# Fitting a nanobody to an aromatic surface on a DUF192 protein

Exposed phenylalanines pose a particular chemical problem. Their rings offer plenty of nonpolar surface to bury but no conventional hydrogen bond partners, so a binder must match their shape while also satisfying the polar groups nearby. The site considered here, on an archaeal DUF192 domain-containing protein, combines a phenylalanine-rich loop with a strand and a short helix. Every structure below is a model, and each gain or loss in binding is calculated rather than measured.

Target sequence: MIQNKTKNKILTDESKLLSNPWEQSKGLMFSKKKGDYGLIFDFGKERQVSLHMFFVFYSIDVLFLDSNKKVVDMKQGFKPFTTYTAKKRVKYVLELPNKVISLTNTSLGDLISIK

Starting nanobody: QVQLQESGGGLVQAGGSLTLSCAVSGLTFSRYNVGWFRQAPGKEREFVAAINSSGDITYYTDSVKGRFTISRDNAKNTVFLQMNSLKPEDTAVYYCAAGRARGYGAGLLDGPFIYWGQGTQVTVSS

Here is the predicted structure of the unmutated complex.
Amino acid sequence: MIQNKTKNKILTDESKLLSNPWEQSKGLMFSKKKGDYGLIFDFGKERQVSLHMFFVFYSIDVLFLDSNKKVVDMKQGFKPFTTYTAKKRVKYVLELPNKVISLTNTSLGDLISIK
Amino acid sequence: QVQLQESGGGLVQAGGSLTLSCAVSGLTFSRYNVGWFRQAPGKEREFVAAINSSGDITYYTDSVKGRFTISRDNAKNTVFLQMNSLKPEDTAVYYCAAGRARGYGAGLLDGPFIYWGQGTQVTVSS
Repeated sequence: MIQNKTKNKILTDESKLLSNPWEQSKGLMFSKKKGDYGLIFDFGKERQVSLHMFFVFYSIDVLFLDSNKKVVDMKQGFKPFTTYTAKKRVKYVLELPNKVISLTNTSLGDLISIK
Repeated sequence: QVQLQESGGGLVQAGGSLTLSCAVSGLTFSRYNVGWFRQAPGKEREFVAAINSSGDITYYTDSVKGRFTISRDNAKNTVFLQMNSLKPEDTAVYYCAAGRARGYGAGLLDGPFIYWGQGTQVTVSS
């Protein structure tokens, strides 16, 4: 479960942790339902991160977290066949179903809990 | 080894048509999404069109919608890009690329899951 503690909202009920580079590169889980799954990238330390949506045919929302799990950047409606580079160095990336950020009123500076 | 080989490029007058092909070997083609990208001189590589592994979902960049059609033939391990009503701004090197269909969401840009062809030149004269 991924929760926005600051807003007291659940972001997703189910999630998968991707902690090694192989899993992070492969994307080991499909979500076929809106709101069903979040992917958690844990890089072990803060780093620069660039993502691509090559060969993904649906939009998603993305949260970028520092070492304290504070939201330091966001990408709402990350579209198929585009790229995005996080504006800050980050330890965690959360890939969420489309529109979860707006539906939960998640903002920069919010604290995230990952169970 | 995985190979993606583009063909069908060339010189064509504005308003004309070309069909690009991408022959794919060294992978289980039916498990891969395939796309076309292009790069004009002095510009970054940009997305053109993509088709999912089963062939039932397509996506196009806005500037080519209604003019370009992507298709695939899984029996022949080939993806096609039919380009109609060509314009000088379509001039570029066209690349095909393949990515695993069952991957989740966005990936790391520096990750190892995208296979690229070597490109074929399309030149549209006015």

Numbering runs sequentially along each chain, without an antibody scheme. At the start, the binder's CDR1, CDR2 and framework gather around target F54, F55, F57 and F81, while its long CDR3 follows the strand at target S50 to H52 and reaches the helix at target S25. Every mutation is in the binder and is made on the parent, meaning the best design so far.

## Trial 1: R102L, Y104F and L109H

In CDR3, R102 grazes target G27, and Y104 packs against target G27, F30 and L39. L109 pairs its backbone with target S50 and lies against that residue, H52 and T83.

With these mutations in place, the target is predicted to be engaged less well, so the parent stays. The variant has no reliable pose, and the cost cannot be divided among the lost charge, the lost hydroxyl and the new imidazole.

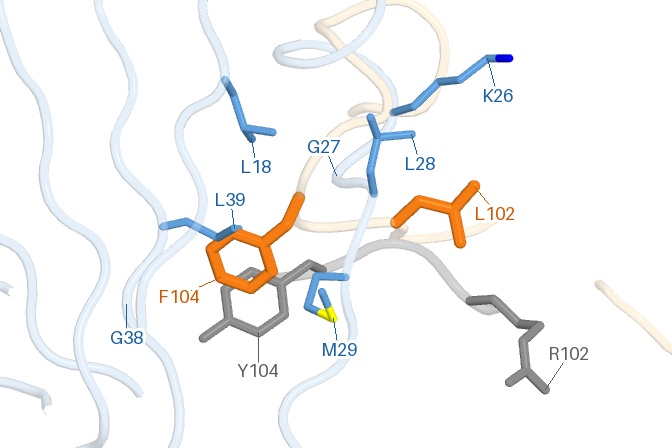
Y104F and R102L, overlaid on the parent's pose near target G27, L28 and L39, with old side chains gray, new ones orange and target residues blue. Each close-up shows one of several predicted models, with close polar atoms joined by dashes; only those that persist from model to model count as bonds in the text.

## Trial 2: Y104V, G107W and I114M

Besides Y104, this trial changes G107, whose backbone hydrogen-bonds to that of target H52, and I114, which rests on target F54 and F55.

The mutations compromise predicted affinity and are dropped. No dependable pose emerges. Tryptophan may crowd the strand pairing, though the other two changes could also be responsible.

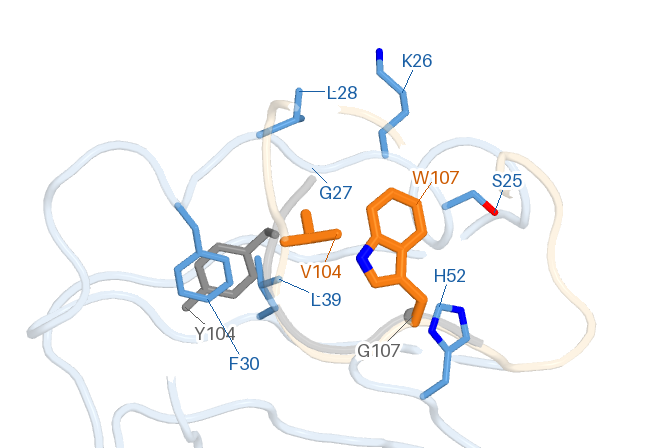
Y104V and G107W near target G27, F30, L39 and H52.

## Trial 3: G103K, G111L and F113T

In CDR3, G103 brushes target K26, G27 and F30. G111 only just reaches target S25, and F113 packs against it.

The verdict on this trio is a probable improvement, and it becomes the parent. K103 lies against target L28 and Y37, and its backbone hydrogen-bonds to target M29 and Y58. L111 covers target Q24 and S25, while T113 keeps the S25 contact. Elsewhere, binder A50 and A97 gain target F55, and binder L108 gains target F41. Replacing two glycines plausibly fills space and steadies the loop, but no single mutation can claim the gain.

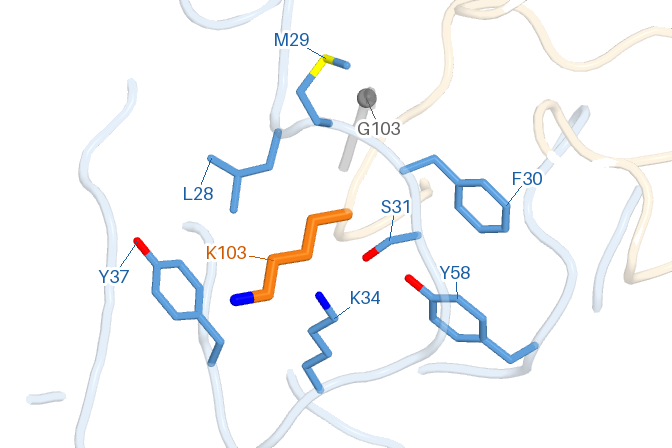
G103K near target L28, M29, Y37 and Y58, with the old binder overlaid on the new pose.

## Trial 4: Y59V, A101L and G105L

Y59 in CDR2 packs against target F57, P80 and F81. In CDR3, A101 skims target M29, and G105 skims target H52, V56, Y58 and E95.

Against the target, this set makes for a much worse predicted binder and is discarded. The model finds no convincing pose. Losing an aromatic ring and crowding CDR3 are both possible causes.

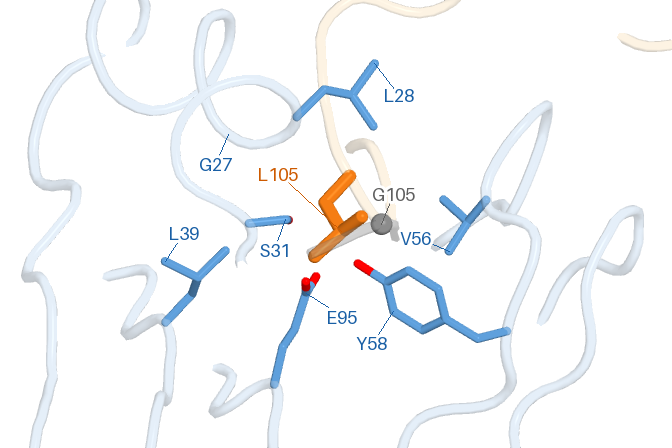
G105L near target V56, Y58 and E95.

## Trial 5: G35I

G35 in CDR1 makes only glancing contact with target F55.

With G35I in place, the target is expected to be held less well, and the parent stands. I35 reaches target F54, F55 and F81, and binder Y59 gains a hydrogen bond to the backbone of target F57. However, binder N33 and A50 lose their packing on target F55, and binder I57 loses target F57. The added bulk appears to displace rings that were already well seated.

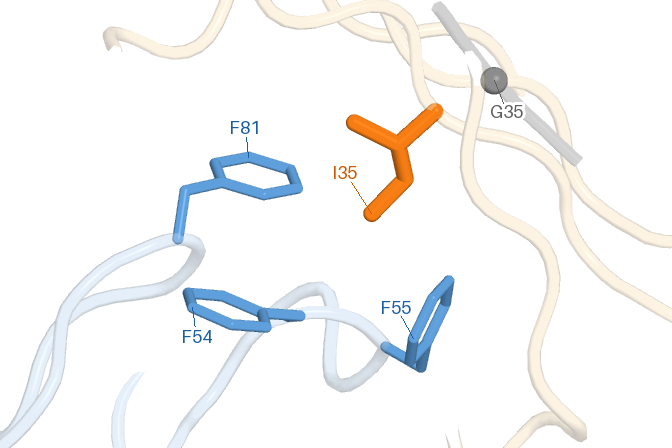
G35I beside target F54, F55 and F81.

## Trial 6: R102N

In the current parent, R102 packs against target L28 and hydrogen-bonds to the backbones of target S25 and S31.

The R102N mutation boosts predicted affinity and is carried forward. N102 rests on target M29 and pairs its backbone with target F30, while binder T113 gains a hydrogen bond to target H52. A shorter, neutral side chain may let CDR3 settle more comfortably along this target loop.

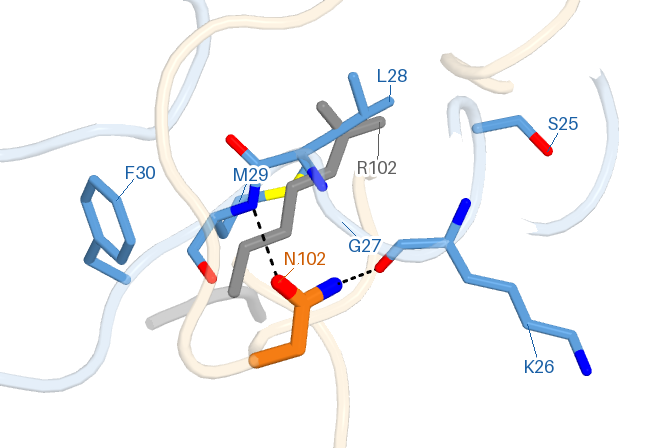
R102N near target S25, L28, M29 and F30.

## Trial 7: I57Q, A97R and T113M

Binder I57 in CDR2 leans on target F57, and A97 in CDR3 on target F55. T113 contacts target S25 and hydrogen-bonds to target H52.

A large impairment is probable here, so the parent is kept. Q57 and M113 make no lasting contact, and R97 only grazes target F54 and F55. Binder N33, A50 and Y59 each lose an interaction too. Polar side chains probably suit these rings poorly, although the methionine may share the blame.

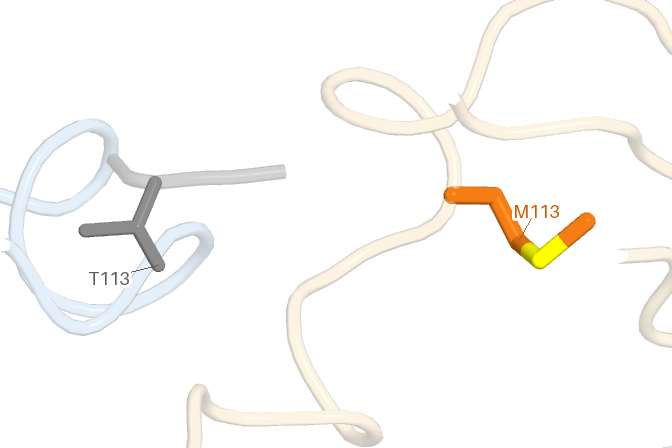
T113M, with the old binder overlaid on the new pose and no target residue near enough to draw.

## Trial 8: I57Y

This time binder I57, the neighbor of target F57, changes alone.

I57Y makes for a weaker predicted binder and is not kept. The tyrosine still meets target F57, but binder N52 loses that ring, and binder N33 loses its hydrogen bond to the backbone of target F55. The larger side chain seems to disturb its neighbors.

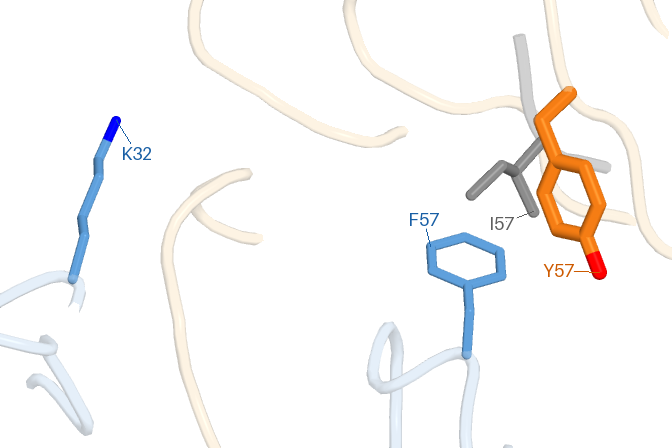
I57Y near target F57 and K32.

## Trial 9: G107K

G107 meets the target strand through its backbone hydrogen bond to H52.

With G107K in place, modelled engagement is poorer, so glycine stays. K107 preserves the bond and adds packing against target H52, but binder L108 loses target F41. A side chain here may shift the adjoining leucine, and such crowding would also fit the earlier tryptophan variant.

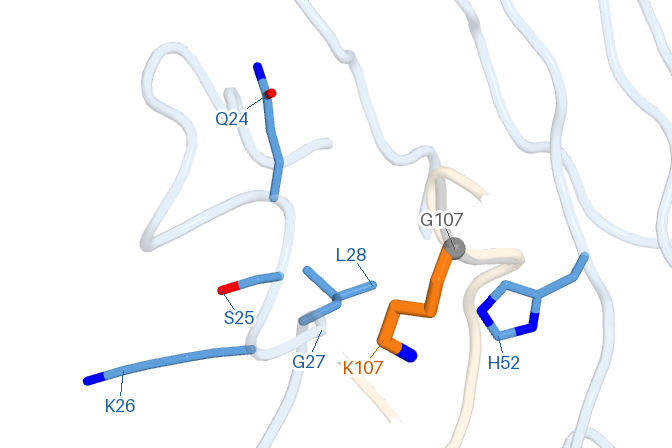
G107K near target H52 and S25.

## Trial 10: L111F

L111 sits against Q24 and S25 in the target helix.

The L111F mutation lowers predicted affinity and is set aside. The ring retains target S25 but not Q24. Binder T113 loses target S25 and H52, and binder I114 also loses H52. A rigid ring probably fits this corner less well than a branched chain.

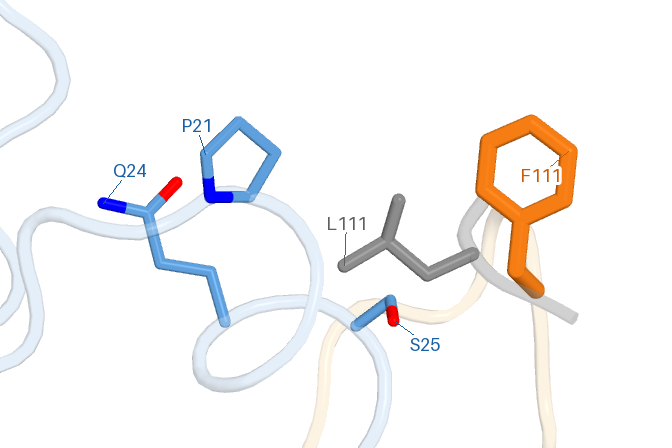
L111F beside target P21, Q24 and S25.

## Trial 11: T113F

T113 touches target S25 and hydrogen-bonds to target H52. This mutation restores the starting residue.

The computed result is a large impairment, and threonine remains. F113 scarcely reaches target S25, cannot replace the hydroxyl, and leaves binder L111 without target Q24. The reversal isolates this position and suggests that a compact residue suits it, at least with leucine at 111.

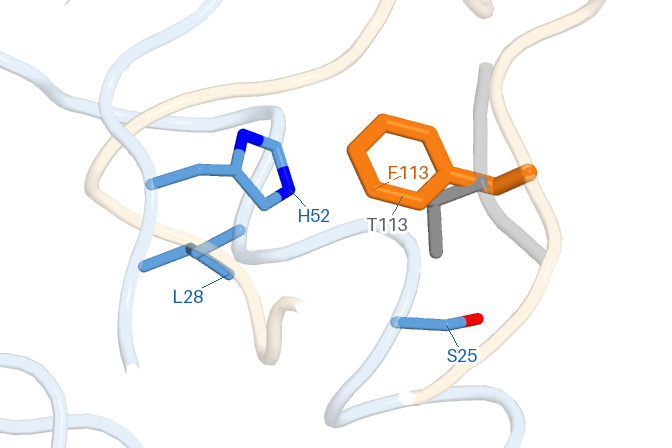
T113F near target S25, L28 and H52.

## Trial 12: N33W

N33 in CDR1 packs against target F55 and F57 and hydrogen-bonds to the backbone of F55.

N33W makes for a far weaker predicted binder, leaving the parent in place. With no trustworthy pose, the reason is uncertain, but an indole may simply be too large to sit beside these rings.

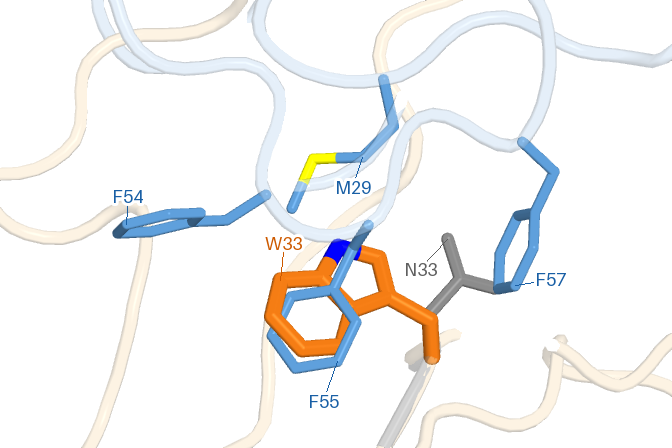
N33W, overlaid on the parent's pose near target F54, F55 and F57.

## Trial 13: Y59K, L109F and T113S

Binder Y59 covers target F57, P80 and F81. L109 lies along target S50 and H52, with a backbone bond to S50, and T113 meets target S25 and H52.

With these mutations in place, the target is predicted to be engaged far less well, and none is kept. No pose is well supported. Three contact points change together, so their separate costs are unknown.

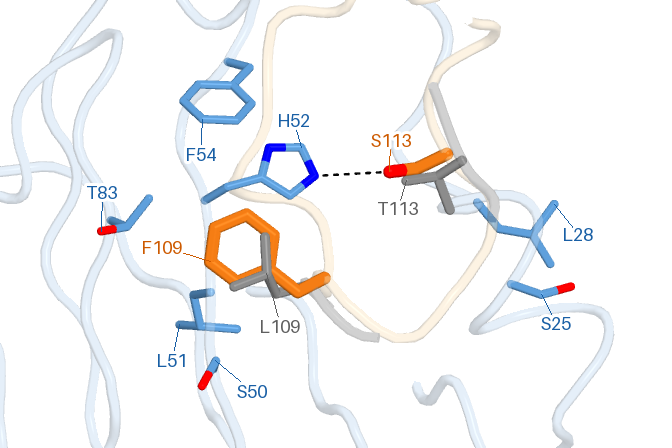
L109F and T113S near target S25, S50, H52 and T83.

## Trial 14: L109D

Here L109 changes alone, at its backbone pairing with target S50 and its packing against target S50 and H52.

The L109D mutation severely compromises predicted affinity, so leucine stays. The variant cannot be placed with confidence. Aspartate could in principle make the same backbone bond, which suggests that leucine's side chain matters or that a charge is unwelcome here. The histidine and phenylalanine variants also fared poorly, though with other mutations present.

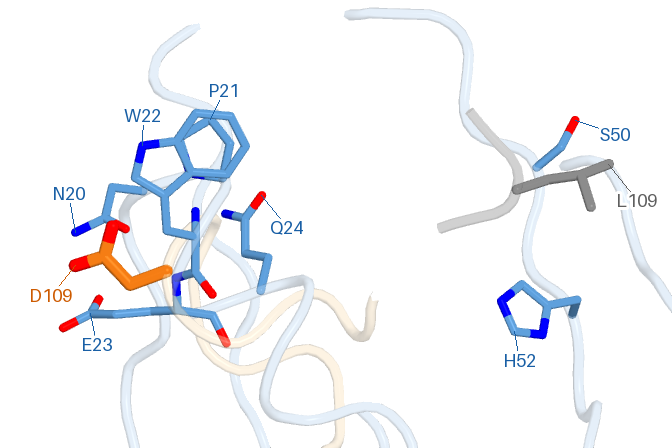
L109D, overlaid on the parent's pose near target S50 and H52.

## Trial 15: N52D, A97Y and Y104A

Binder N52 in CDR2 touches target F57, and A97 touches target F55. Y104 now packs against target F30, Y37 and L39.

This combination is a probable major impairment and is dropped. D52 keeps target F57, but Y97 only brushes target F54 and F81, and A104 only brushes target M29, L39 and V56. Binder A50 loses target F55, and T113 loses its hydrogen bond. Removing the ring at 104 and adding bulk at 97 could each contribute.

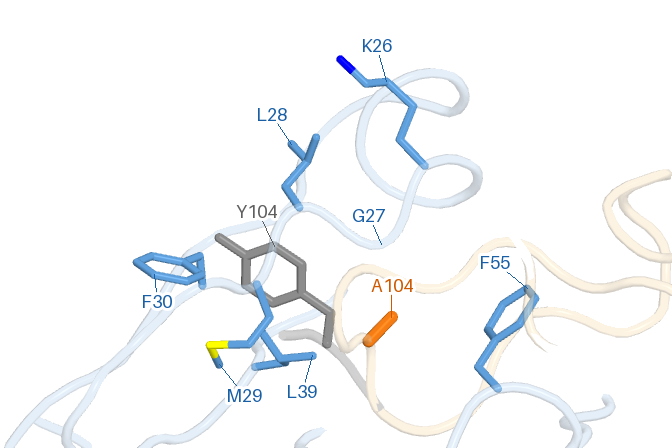
Y104A near target M29, F30 and L39.

## Trial 16: I51K

Binder I51 in CDR2 makes only marginal contact with target F57.

I51K makes for a better predicted binder and becomes the parent. The contacts do not explain why: K51 is just as marginal, and binder N33 and T113 lose their hydrogen bonds to target F55 and H52. Those bonds therefore appear dispensable.

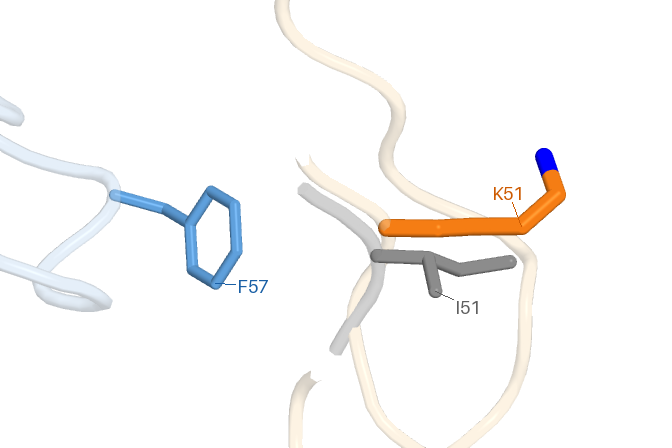
I51K near target F57.

## Trial 17: A106E, L111M and I114L

A106 nestles against target L51, M53 and F78, and its backbone hydrogen-bonds to target E95. L111 covers target P21, Q24 and S25, while I114 meets target H52, F54 and F55.

With these mutations in place, expected engagement is much poorer, and the parent stands. No credible pose results. Glutamate in a nonpolar pocket beside target E95 is the likeliest culprit, though it is not tested alone.

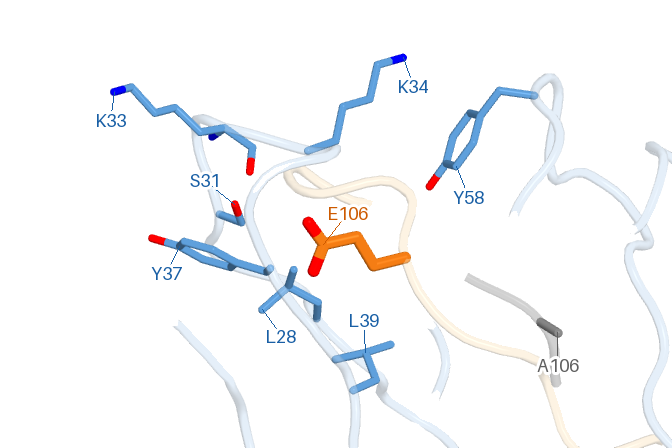
A106E, overlaid on the parent's pose near target L28, L39 and Y58.

## Trial 18: D110K

D110 in CDR3 forms a salt bridge with target R47.

The D110K mutation sharply reduces predicted affinity and is not kept. The pose is unresolved, but the reversal probably turns an attraction into a repulsion.

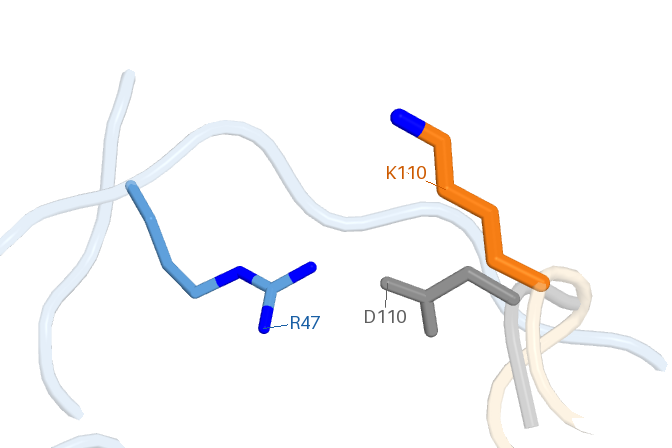
D110K beside target R47.

## The final design

The best design comes from trial 16 and carries I51K, R102N, G103K, G111L and F113T. It is predicted to bind far better than the start, with a confidently modelled interface.

Final sequence: QVQLQESGGGLVQAGGSLTLSCAVSGLTFSRYNVGWFRQAPGKEREFVAAKNSSGDITYYTDSVKGRFTISRDNAKNTVFLQMNSLKPEDTAVYYCAAGRANKYGAGLLDLPTIYWGQGTQVTVSS

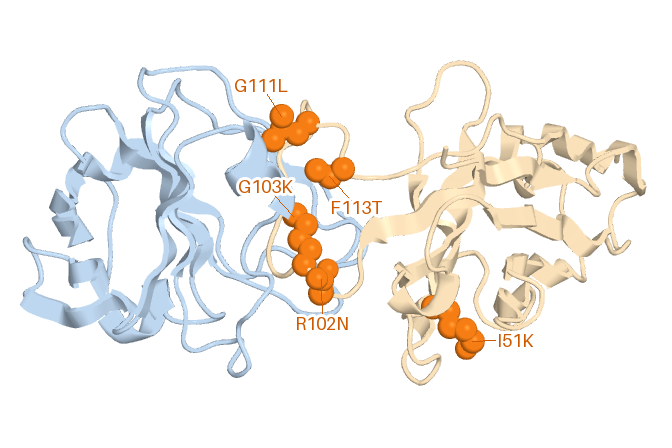
The final complex, with the target pale blue, the binder pale orange and the side chains that differ from the start as orange spheres.

## What this target wants from a binder

The predictions favor a close-fitting cradle for target F54, F55, F57 and F81. Binder N33, A50, N52, I57 and A97 line it with modest side chains, supported by I114 and the aromatic F37, F47, Y59 and W116. Extra bulk at binder positions 33, 35 or 57 is disfavored, even where it adds contacts.

Along the target strand, the models favor backbone pairing through binder G107 and L109, with glycine and leucine retained and no charge at either position. Binder A106 fits a nonpolar pocket, L108 reaches target F41 and F43, and position 110 prefers an acid facing target R47.

At the target helix, the predictions prefer binder L111 and a compact T113 to phenylalanine at either position. Binder N102 is favored over arginine and K51 over isoleucine, the latter without a clear structural reason. K103 and Y104 are reasonable to keep, though neither is tested alone. Overall, the predictions favor preserving the backbone pairing and salt bridge, and avoiding large side chains that push neighboring residues off the target.